# An antibody Fv against COP9 signalosome subunit 2

The starting design is an antibody Fv whose heavy chain (HC) and light chain (LC) loops rest against a mostly helical surface of COP9 signalosome subunit 2. All structures and effects on binding described here come from computation, not experiment.

Target sequence: MYTEQKNNKALKKLYEQAQQAIQSKSAIPHPLILGVIRECGGKMHLREGQFDRAHTDFFEAFKNYDESGSPRRITCLKYLVLANMLIRMNKKLLR

Starting design: VH: DVQLQESGPSLVKPSQTLSLTCSVTGDSIALDPWSWIRKFPGNRLEYMGYVFPERGTGYNPSLKSRISITRDTSKNQYYLDLNSVTTEDTATYYCANIFLDYWGQGTLVTVSA VL: DIVLTQSPATLSVTPGNSVSLSCRASQSILSYLHWYQQKSHESPRLLIKAASTRLSGIPSRFSGSGSGTDFTLSINSVETEDFGMYFCQQDFSSPTTFGGGTKLEIK

Structure prediction before any mutation:
């Protein structure tokens, strides 16, 4: 429990720092690096219940990992499917 | 119960574009990536590519100049276009989900003069 | 591209006997190896994912093992409905590739 909460705070800081570094530079990072950043963002948004934002992050992570040929793309697909399921469940609850 | 069904012509002439439709029932295609695979005579399987929401596609490099995979969410369909076909494109074409655990029944397309 | 080599190309067996099918990868794919069955005039059916995880509804006589480069699909006490083609597939590296298949036929 404590370790999981501490890891999420660290993940959020890393995500924000990476986004700021990208914005301050004119160059686009390597796809593998972009994949890691978006995967981290996806996990953060998923834990915070922002399922639409998590879906976008995992989609971008998958695309970047697929371009670099990384098996991490498979993990991102599983998270993408989870985010889709949570989006659908959220819509049903609002009705 | 997700079901996929391929449709399109069974005969295409060389140099033409092979165009197929995958109709999906039992689930929406809006948020998931969807795949095309083909099986050549002699049992060789080839992953062709996928289509993702918002212009996300990934194509096998062997096909990159000839392939286009698109979708129409309102019809719950996605499509394969393969340009400039030759007799070597004769195969059974399958649509499938991205994990390759749900497959259509397949449609044989013959490329012949 | 990662090449998957399946052997033997054809395996003849009397129902009730057990068999093992081999899939060898051209480089390590960890456990990113999946097994499919395809009978005549049917689409492929996923049996085993991630080298050893049997899907729901797949008979317990099917099992998968291996990691790295060498993988095995085992069928204990083959039944008549098991005859057909068997393919391995990797998704460790893009593009996804398939093995050439093993035909399981009645002896």
């Amino acid at each position: 429990m404590y370790t999981e909460q501490k890891n999420n705070k660290a993940l959020k800081k890393l995500y924000e720092q990476a986004q700021q570094a990208i914005q301050s530079k004119s160059a686009i990072p390597h796809p593998l690096i972009l994949g890691v950043i978006r995967e981290c963002g996806g996990k953060m948004h998923l834990r915070e219940g922002q399922f639409d934002r998590a879906h976008t992050d995992f989609f971008e992570a998958f695309k970047n990992y697929d371009e670099s040929g990384s098996p991490r793309r498979i993990t991102c697909l599983k998270y993408l499917v989870l985010a889709n399921m949570l989006i659908r469940m959220n819509k049903k609850l609002l009705r | 119960d997700v079901q996929l069904q391929e449709s399109g012509p069974s005969l295409v002439k060389p140099s033409q574009t092979l165009s197929l439709t995958c109709s999906v029932t039992g689930d929406s295609i809006a948020l998931d990536p969807w795949s095309w695979i083909r099986k050549f005579p002699g049992n060789r399987l080839e992953y062709m590519g996928y289509v993702f929401p918002e212009r996300g596609t990934g194509y096998n490099p062997s096909l990159k100049s000839r392939i286009s995979i698109t979708r129409d969410t309102s019809k719950n369909q996605y499509y394969l276009d393969l340009n400039s076909v030759t007799t070597e494109d004769t195969a059974t074409y399958y649509c499938a989900n991205i994990f390759l655990d749900y497959w259509g029944q397949g449609t044989l397309v013959t490329v012949s003069a | 591209d990662i090449v998957l080599t399946q052997s033997p190309a054809t395996l003849s067996v009397t129902p009730g006997n057990s068999v093992s099918l081999s899939c060898r990868a051209s480089q390590s794919i960890l456990s990113y190896l999946h097994w499919y069955q395809q009978k005549s005039h049917e689409s492929p059916r996923l049996l085993i994912k991630a080298a050893s995880t049997r899907l729901s509804g797949i008979p317990s006589r099917f099992s998968g093992s291996g990691s790295g480069t060498d993988f095995t699909l085992s069928i204990n006490s083959v039944e008549t409905e098991d005859f057909g083609m068997y393919f391995c597939q990797q998704d460790f590296s893009s593009p996804t590739t398939f093995g050439g298949g093993t035909k399981l036929e009645i002896k």

Numbering runs sequentially along each chain. Binder residues are marked HC or LC, and unmarked residues belong to the target.

In the middle of the site, HC Tyr50 and HC Phe52 cover a patch formed by Phe59, Phe62 and Leu80, while HC Ile98 and HC Phe99 meet the helix around Leu77. On one flank, CDR-H1 reaches His55, Asn84 and Arg88. On the other, the light chain meets Asp66, Pro71, Arg73 and Ile74.

## HC Leu31Gly and LC Ser93Arg

What happens when CDR-H1 loses a leucine side chain and CDR-L3 gains an arginine?

Predicted affinity is higher, and both edits are kept. HC Gly31 retains the backbone hydrogen bond to His55 but gives up leucine's contacts with Asn84, and HC Arg55 gains a hydrogen bond to His55. LC Arg93, like the serine, only grazes the target. Glycine may let the loop settle better, though neither edit is tested alone.

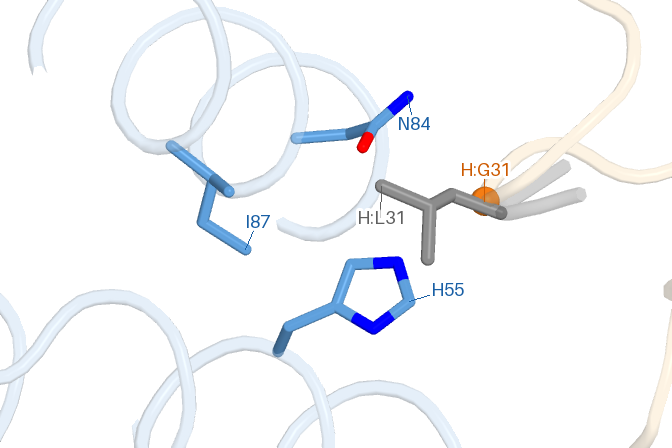
HC Leu31Gly near His55 and Asn84, with the old side chain gray, the new residue orange and the target blue. These views use one predicted model apiece and draw its polar contacts as dashes; a bond that most other predictions lack is treated as absent in the text.

## HC Arg55Gly and LC Asp91Gly

How does glycine fare in place of these charged residues?

The mutant ranks far lower than the best design so far, with no reliable placement on the target. HC Arg55 had hydrogen-bonded to His55 and Thr56 and leaned on Phe59, while LC Asp91 lay against Ile74 and bonded to Arg73 through its backbone. Glycine probably removes packing and loosens both loops.

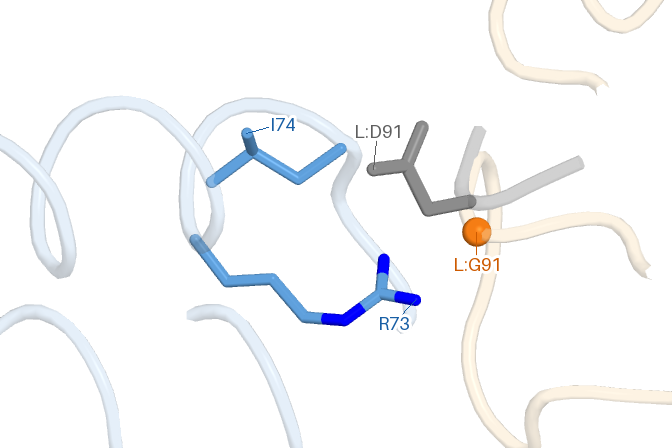
LC Asp91Gly beside Arg73 and Ile74.

## HC Asp32Tyr, HC Tyr50Val and LC Arg93Ile

What if CDR-H1 gains a ring, CDR-H2 loses one and CDR-L3 sheds a charge?

The predicted loss is large. No dependable structure emerges, but the old contacts suggest a cause: valine may be too short to replace HC Tyr50 against Phe62, and its side chain cannot hydrogen-bond to Asp66. The bond from HC Asp32 to Asn84 is also at stake.

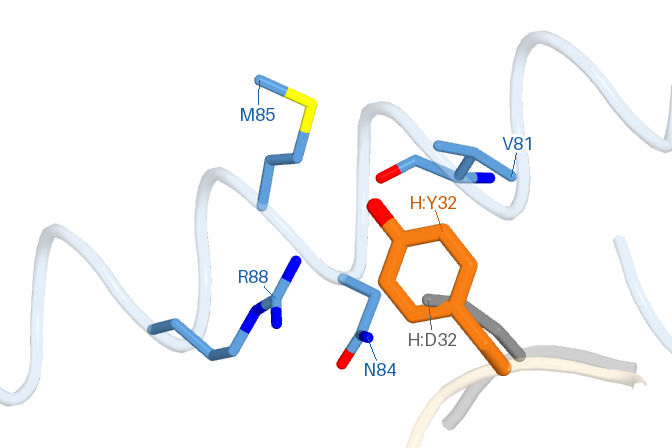
HC Asp32Tyr overlaid on the earlier pose, near Val81, Asn84 and Arg88.

## HC Phe99Val, LC Phe92Asp and LC Arg93Lys

What comes of replacing two phenylalanines while swapping arginine for lysine?

Predicted affinity is much lower, and the pose is uncertain. HC Phe99 had spanned Leu77, Lys78 and Val81, and LC Phe92 had covered Pro71. A small valine and a charged aspartate likely suit these nonpolar contacts poorly.

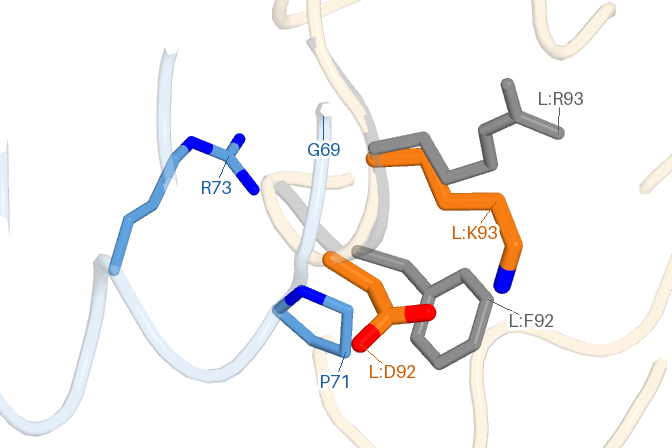
LC Phe92Asp and LC Arg93Lys overlaid on the earlier pose, by Gly69, Pro71 and Arg73.

## HC Asp27Gly, HC Pro33Glu and LC Ser94Asp

How does removing one acid and adding two elsewhere affect the design?

It is predicted to impair binding severely, leaving no trustworthy pose. Glycine cannot make HC Asp27's salt bridge to Arg88. The new acids would also lie near hydrophobic Leu77 and negatively charged Asp66, both plausibly unwelcome neighbours.

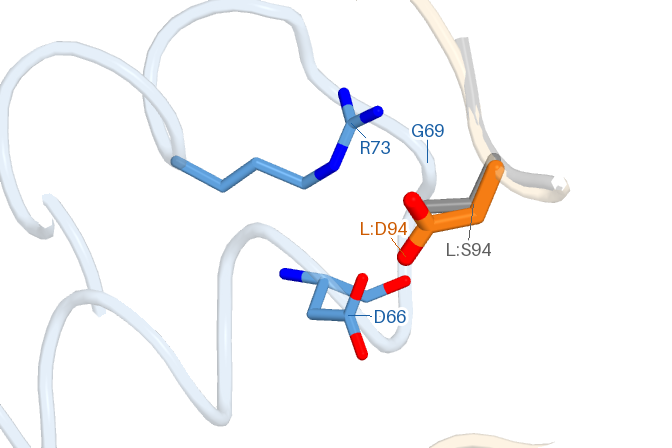
LC Ser94Asp overlaid on the earlier pose, near Asp66, Gly69 and Arg73.

## HC Ser28His, HC Arg55Phe and LC Tyr32Trp

What does extra aromatic bulk do in these three loops?

This mutant ranks lower. HC Phe55 rests on His55 and Phe59 without arginine's hydrogen bonds, and HC Phe52 loses contact with His55, which may explain the cost. HC His28 stays marginal, and LC Trp32 covers Pro71 and Ile74 as tyrosine did.

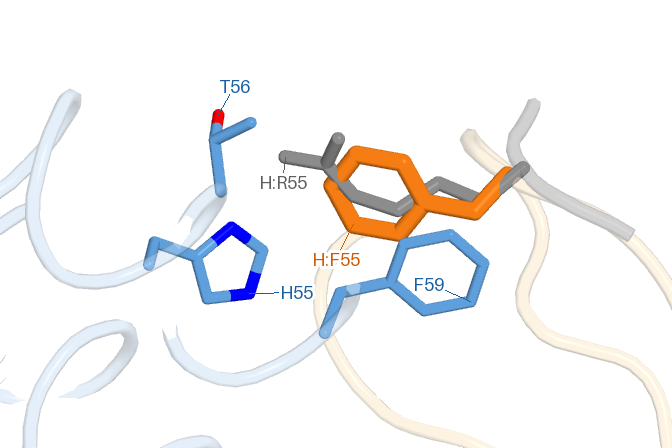
HC Arg55Phe with His55, Thr56 and Phe59.

## HC Pro33Arg, HC Phe52Met and LC Phe92Leu

What follows when a proline becomes arginine and two rings become flexible chains?

Predicted affinity falls sharply, and the binder cannot be placed with confidence. The rings had covered His55, Phe59, Leu80 and Pro71, and their replacements may fit less snugly. HC Arg33 would also bring a long, charged side chain near hydrophobic Leu77.

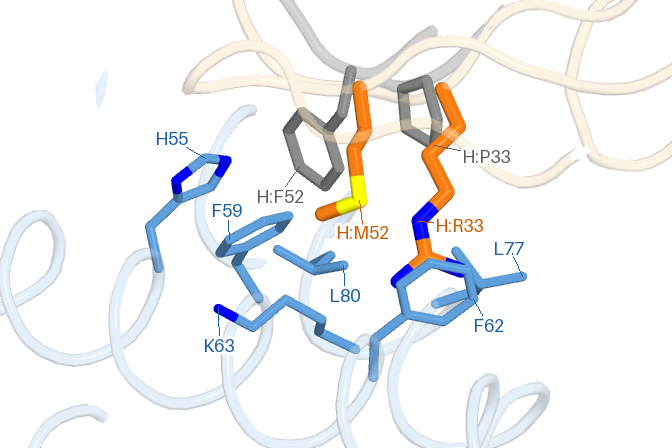
HC Phe52Met and HC Pro33Arg overlaid on the earlier pose, near Phe59, Leu77 and Leu80.

## HC Phe52Leu and LC Tyr32Trp

What if a leucine in CDR-H2 accompanies a tryptophan in CDR-L1?

The result is a predicted loss. HC Leu52 touches Phe59 and Phe62, whereas phenylalanine bridged His55, Phe59 and Leu80, and HC Arg55 lets go of His55 and Phe59. The ring may fill this space better, although LC Trp32 could share the blame despite keeping its contacts.

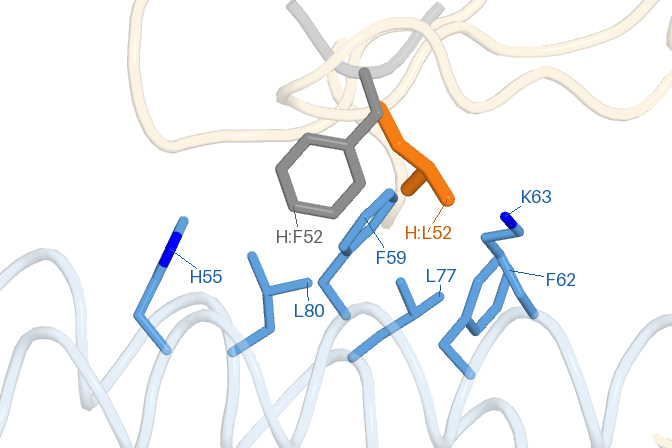
HC Phe52Leu among His55, Phe59, Phe62 and Leu80.

## HC Pro53Ser and LC Ser94Asn

How do two small polar replacements compare?

They bring a predicted gain and are carried forward. Where serine only brushed the target, LC Asn94 hydrogen-bonds to Asp66 and Arg73 and lies against Gly69. Its amide both donates and accepts hydrogen bonds, which probably suits these oppositely charged neighbours. HC Ser53 hardly reaches Phe59 but may contribute indirectly: HC Pro33 now meets Leu80, while HC Arg55 releases His55 and Phe59.

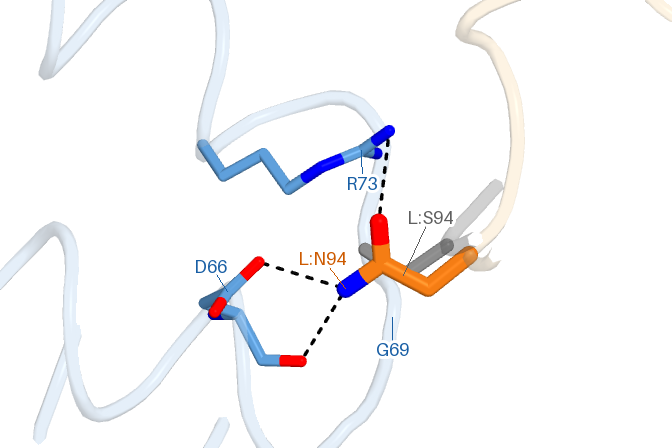
LC Ser94Asn with Asp66, Gly69 and Arg73.

## HC Pro33Gly and LC Phe92Gly

What is the effect of glycine at these two contact positions?

Predicted affinity is far lower. HC Gly33 loses proline's contact with Leu80, LC Gly92 only skims Pro71 and Arg73, and HC Asp32 no longer bonds to Asn84. Lost nonpolar cover and looser loops are the likely causes.

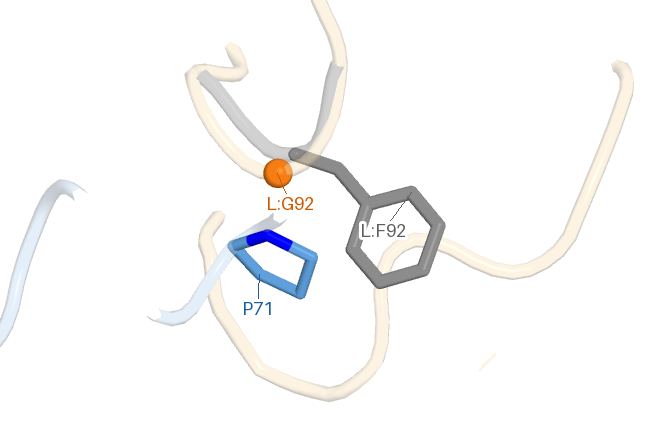
LC Phe92Gly beside Pro71.

## HC Gly31Pro and LC Asp91Thr

What if proline replaces the CDR-H1 glycine and threonine enters CDR-L3?

The mutant ranks much lower. HC Pro31 adds contacts with Asn84 and LC Thr91 keeps aspartate's partners, so their own contacts do not explain it. Rigid proline may displace its neighbours, since HC Ala30 loses its bond to Asn84, HC Pro33 leaves Leu80 and HC Phe52 leaves His55.

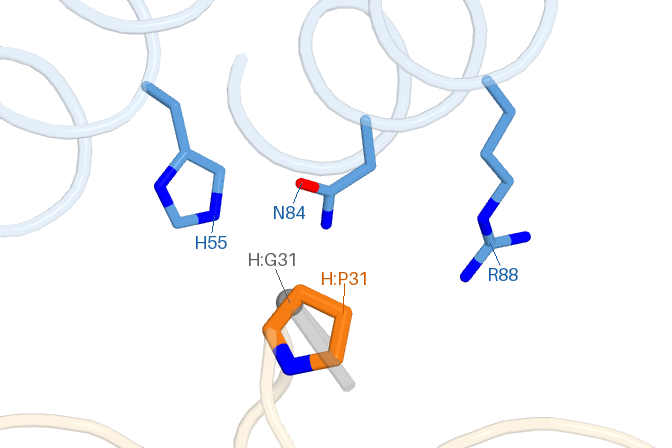
HC Gly31Pro near His55, Asn84 and Arg88.

## HC Phe52Tyr, LC Tyr32Trp and LC Phe92Val

How does the design respond when two aromatics grow and another becomes valine?

The edits are predicted to impair binding greatly. HC Tyr52 adds a hydrogen bond to His55, but LC Trp32 misses Pro71 and LC Val92 lacks the backbone bond to Arg73. HC Tyr50 and LC Asn94 also lose their bonds to Asp66, suggesting a disturbed light-chain flank.

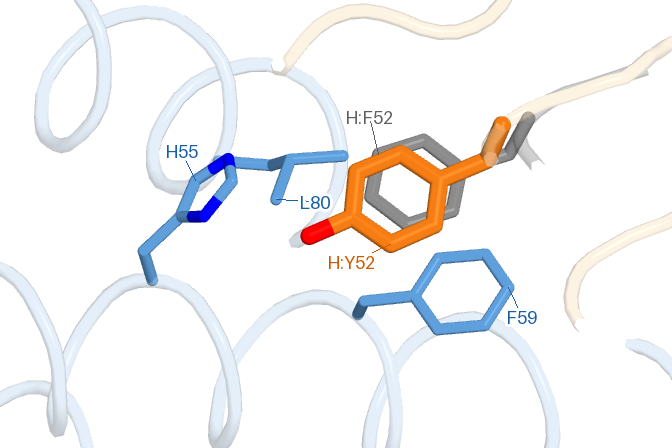
HC Phe52Tyr with His55, Phe59 and Leu80.

## HC Asp32Leu, HC Pro33Val and LC Tyr32Met

What do three nonpolar, ring-free side chains bring?

This mutant ranks higher and becomes the best design so far. HC Leu32 trades a hydrogen bond to Asn84 for packing against Val81 and Asn84, plausibly a better match than an acid for this partly hydrophobic face. HC Val33 still covers Leu80, and LC Met32 covers Pro71 and Ile74. Several hydrogen bonds disappear elsewhere, and no single edit can claim the credit.

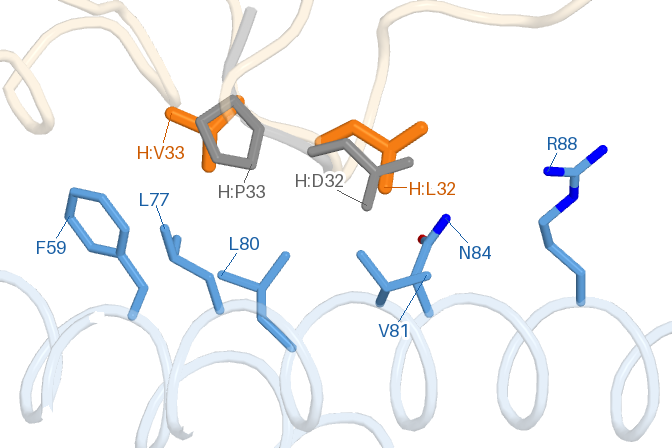
HC Asp32Leu and HC Pro33Val near Leu80, Val81 and Asn84.

## HC Asp27Phe, HC Ala30Leu and HC Tyr50Trp

Do larger side chains at these heavy-chain positions change the ranking?

Predicted affinity is about the same, and the edits are not kept. HC Phe27 exchanges the salt bridge for packing against Met85 and Arg88, the HC Leu30 backbone bonds to Asn84 and Arg88, and HC Trp50 extends to Asp66. These additions may merely offset the lost bridge and HC Val33's departure from Leu80.

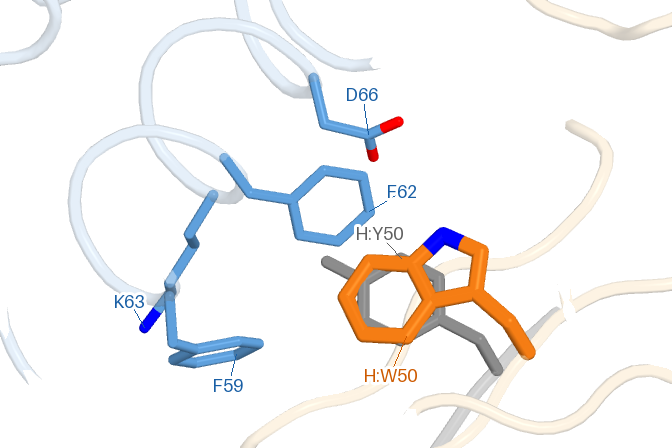
HC Tyr50Trp with Phe59, Phe62 and Asp66.

## HC Asp27Tyr and HC Leu32Trp

What happens with two aromatics in CDR-H1?

A large predicted loss follows. HC Tyr27 forfeits the Arg88 salt bridge and only grazes Asn84. HC Trp32 reaches Leu77, Leu80 and Val81, apparently crowding its neighbours: HC Val33 loses Leu80 and HC Phe99 loses Val81.

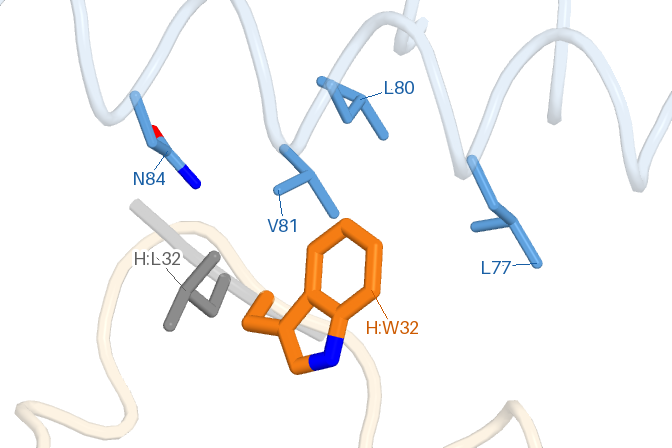
HC Leu32Trp near Leu77, Leu80, Val81 and Asn84.

## HC Leu32Phe and LC Asn94Glu

How does phenylalanine fare there, paired with an acid in CDR-L3?

The pair ranks far lower. LC Glu94 leaves Asp66 for a salt bridge with Arg73, and HC Phe32 meets Val81, Met85 and Arg88. The whole pose shifts, breaking contacts with His55, Phe59 and Leu80, which probably outweighs the new bridge.

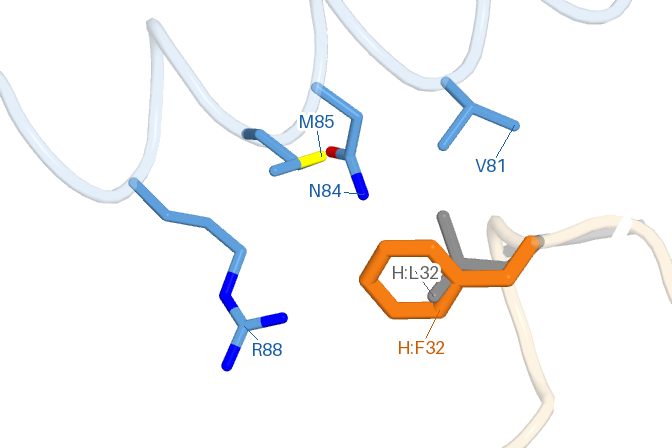
HC Leu32Phe near Val81, Met85 and Arg88, with the old binder overlaid on the new pose.

## HC Asp27Phe and HC Tyr50Trp

What do these two edits do without HC Ala30Leu?

The ranking is essentially unchanged, so the best design so far stays. HC Phe27 leans on Arg88 in place of the salt bridge, and HC Trp50 adds a hydrogen bond to Asp66, while HC Val33 again leaves Leu80. HC Ala30 makes the same backbone bonds that leucine did, so that larger side chain seems to add little.

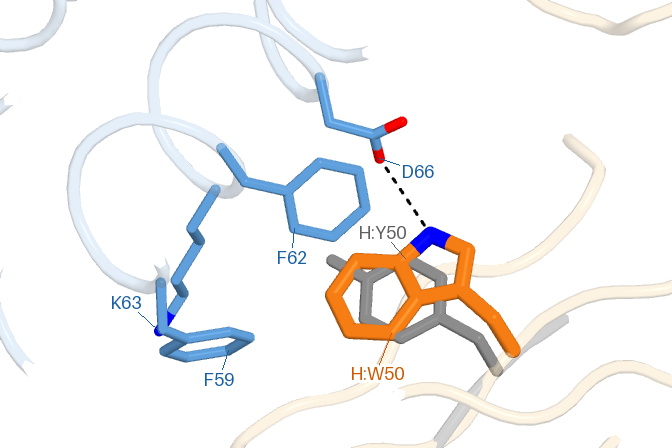
HC Tyr50Trp beside Phe59, Phe62, Lys63 and Asp66.

## The final design

The best design overall carries HC Leu31Gly, HC Asp32Leu, HC Pro33Val, HC Pro53Ser, LC Tyr32Met, LC Ser93Arg and LC Ser94Asn. It ranks far higher than the start, with a confidently predicted interface.

Final design: VH: DVQLQESGPSLVKPSQTLSLTCSVTGDSIAGLVWSWIRKFPGNRLEYMGYVFSERGTGYNPSLKSRISITRDTSKNQYYLDLNSVTTEDTATYYCANIFLDYWGQGTLVTVSA VL: DIVLTQSPATLSVTPGNSVSLSCRASQSILSMLHWYQQKSHESPRLLIKAASTRLSGIPSRFSGSGSGTDFTLSINSVETEDFGMYFCQQDFRNPTTFGGGTKLEIK

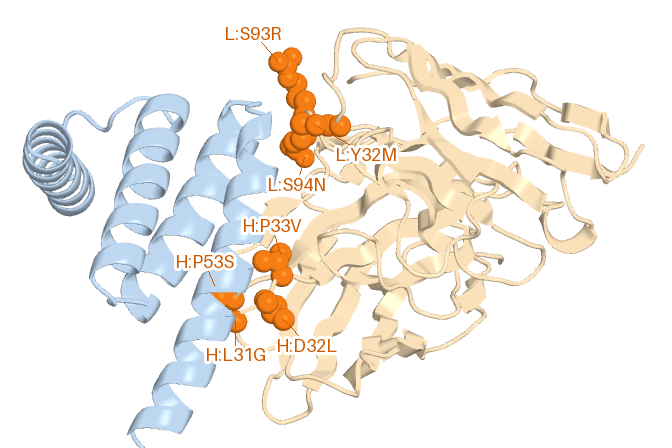
The final complex, with the target pale blue, the binder pale orange and the changed side chains as orange spheres.

## What this target wants

Because edits come in groups, preferences at single positions are inferences. The predictions favor a nonpolar centre: tyrosine or tryptophan at HC position 50 and HC Phe52 around Phe59, with HC Ile98 and HC Phe99 along Leu77. In CDR-H1 they favor HC Gly31 followed by modest hydrophobic residues, HC Leu32 and HC Val33, facing Val81 and Leu80. Arg88 accepts HC Asp27 or, alongside HC Trp50, a phenylalanine there.

On the other flank, the predictions favor LC Asp91, LC Met32 and LC Phe92 over Pro71 and Ile74, and the neutral amide of LC Asn94 beside Asp66. They disfavor aromatics at HC position 32, charge or glycine at HC position 33, acids at LC position 94, and shrinking the rings at HC positions 50, 52 and 99 or LC position 92.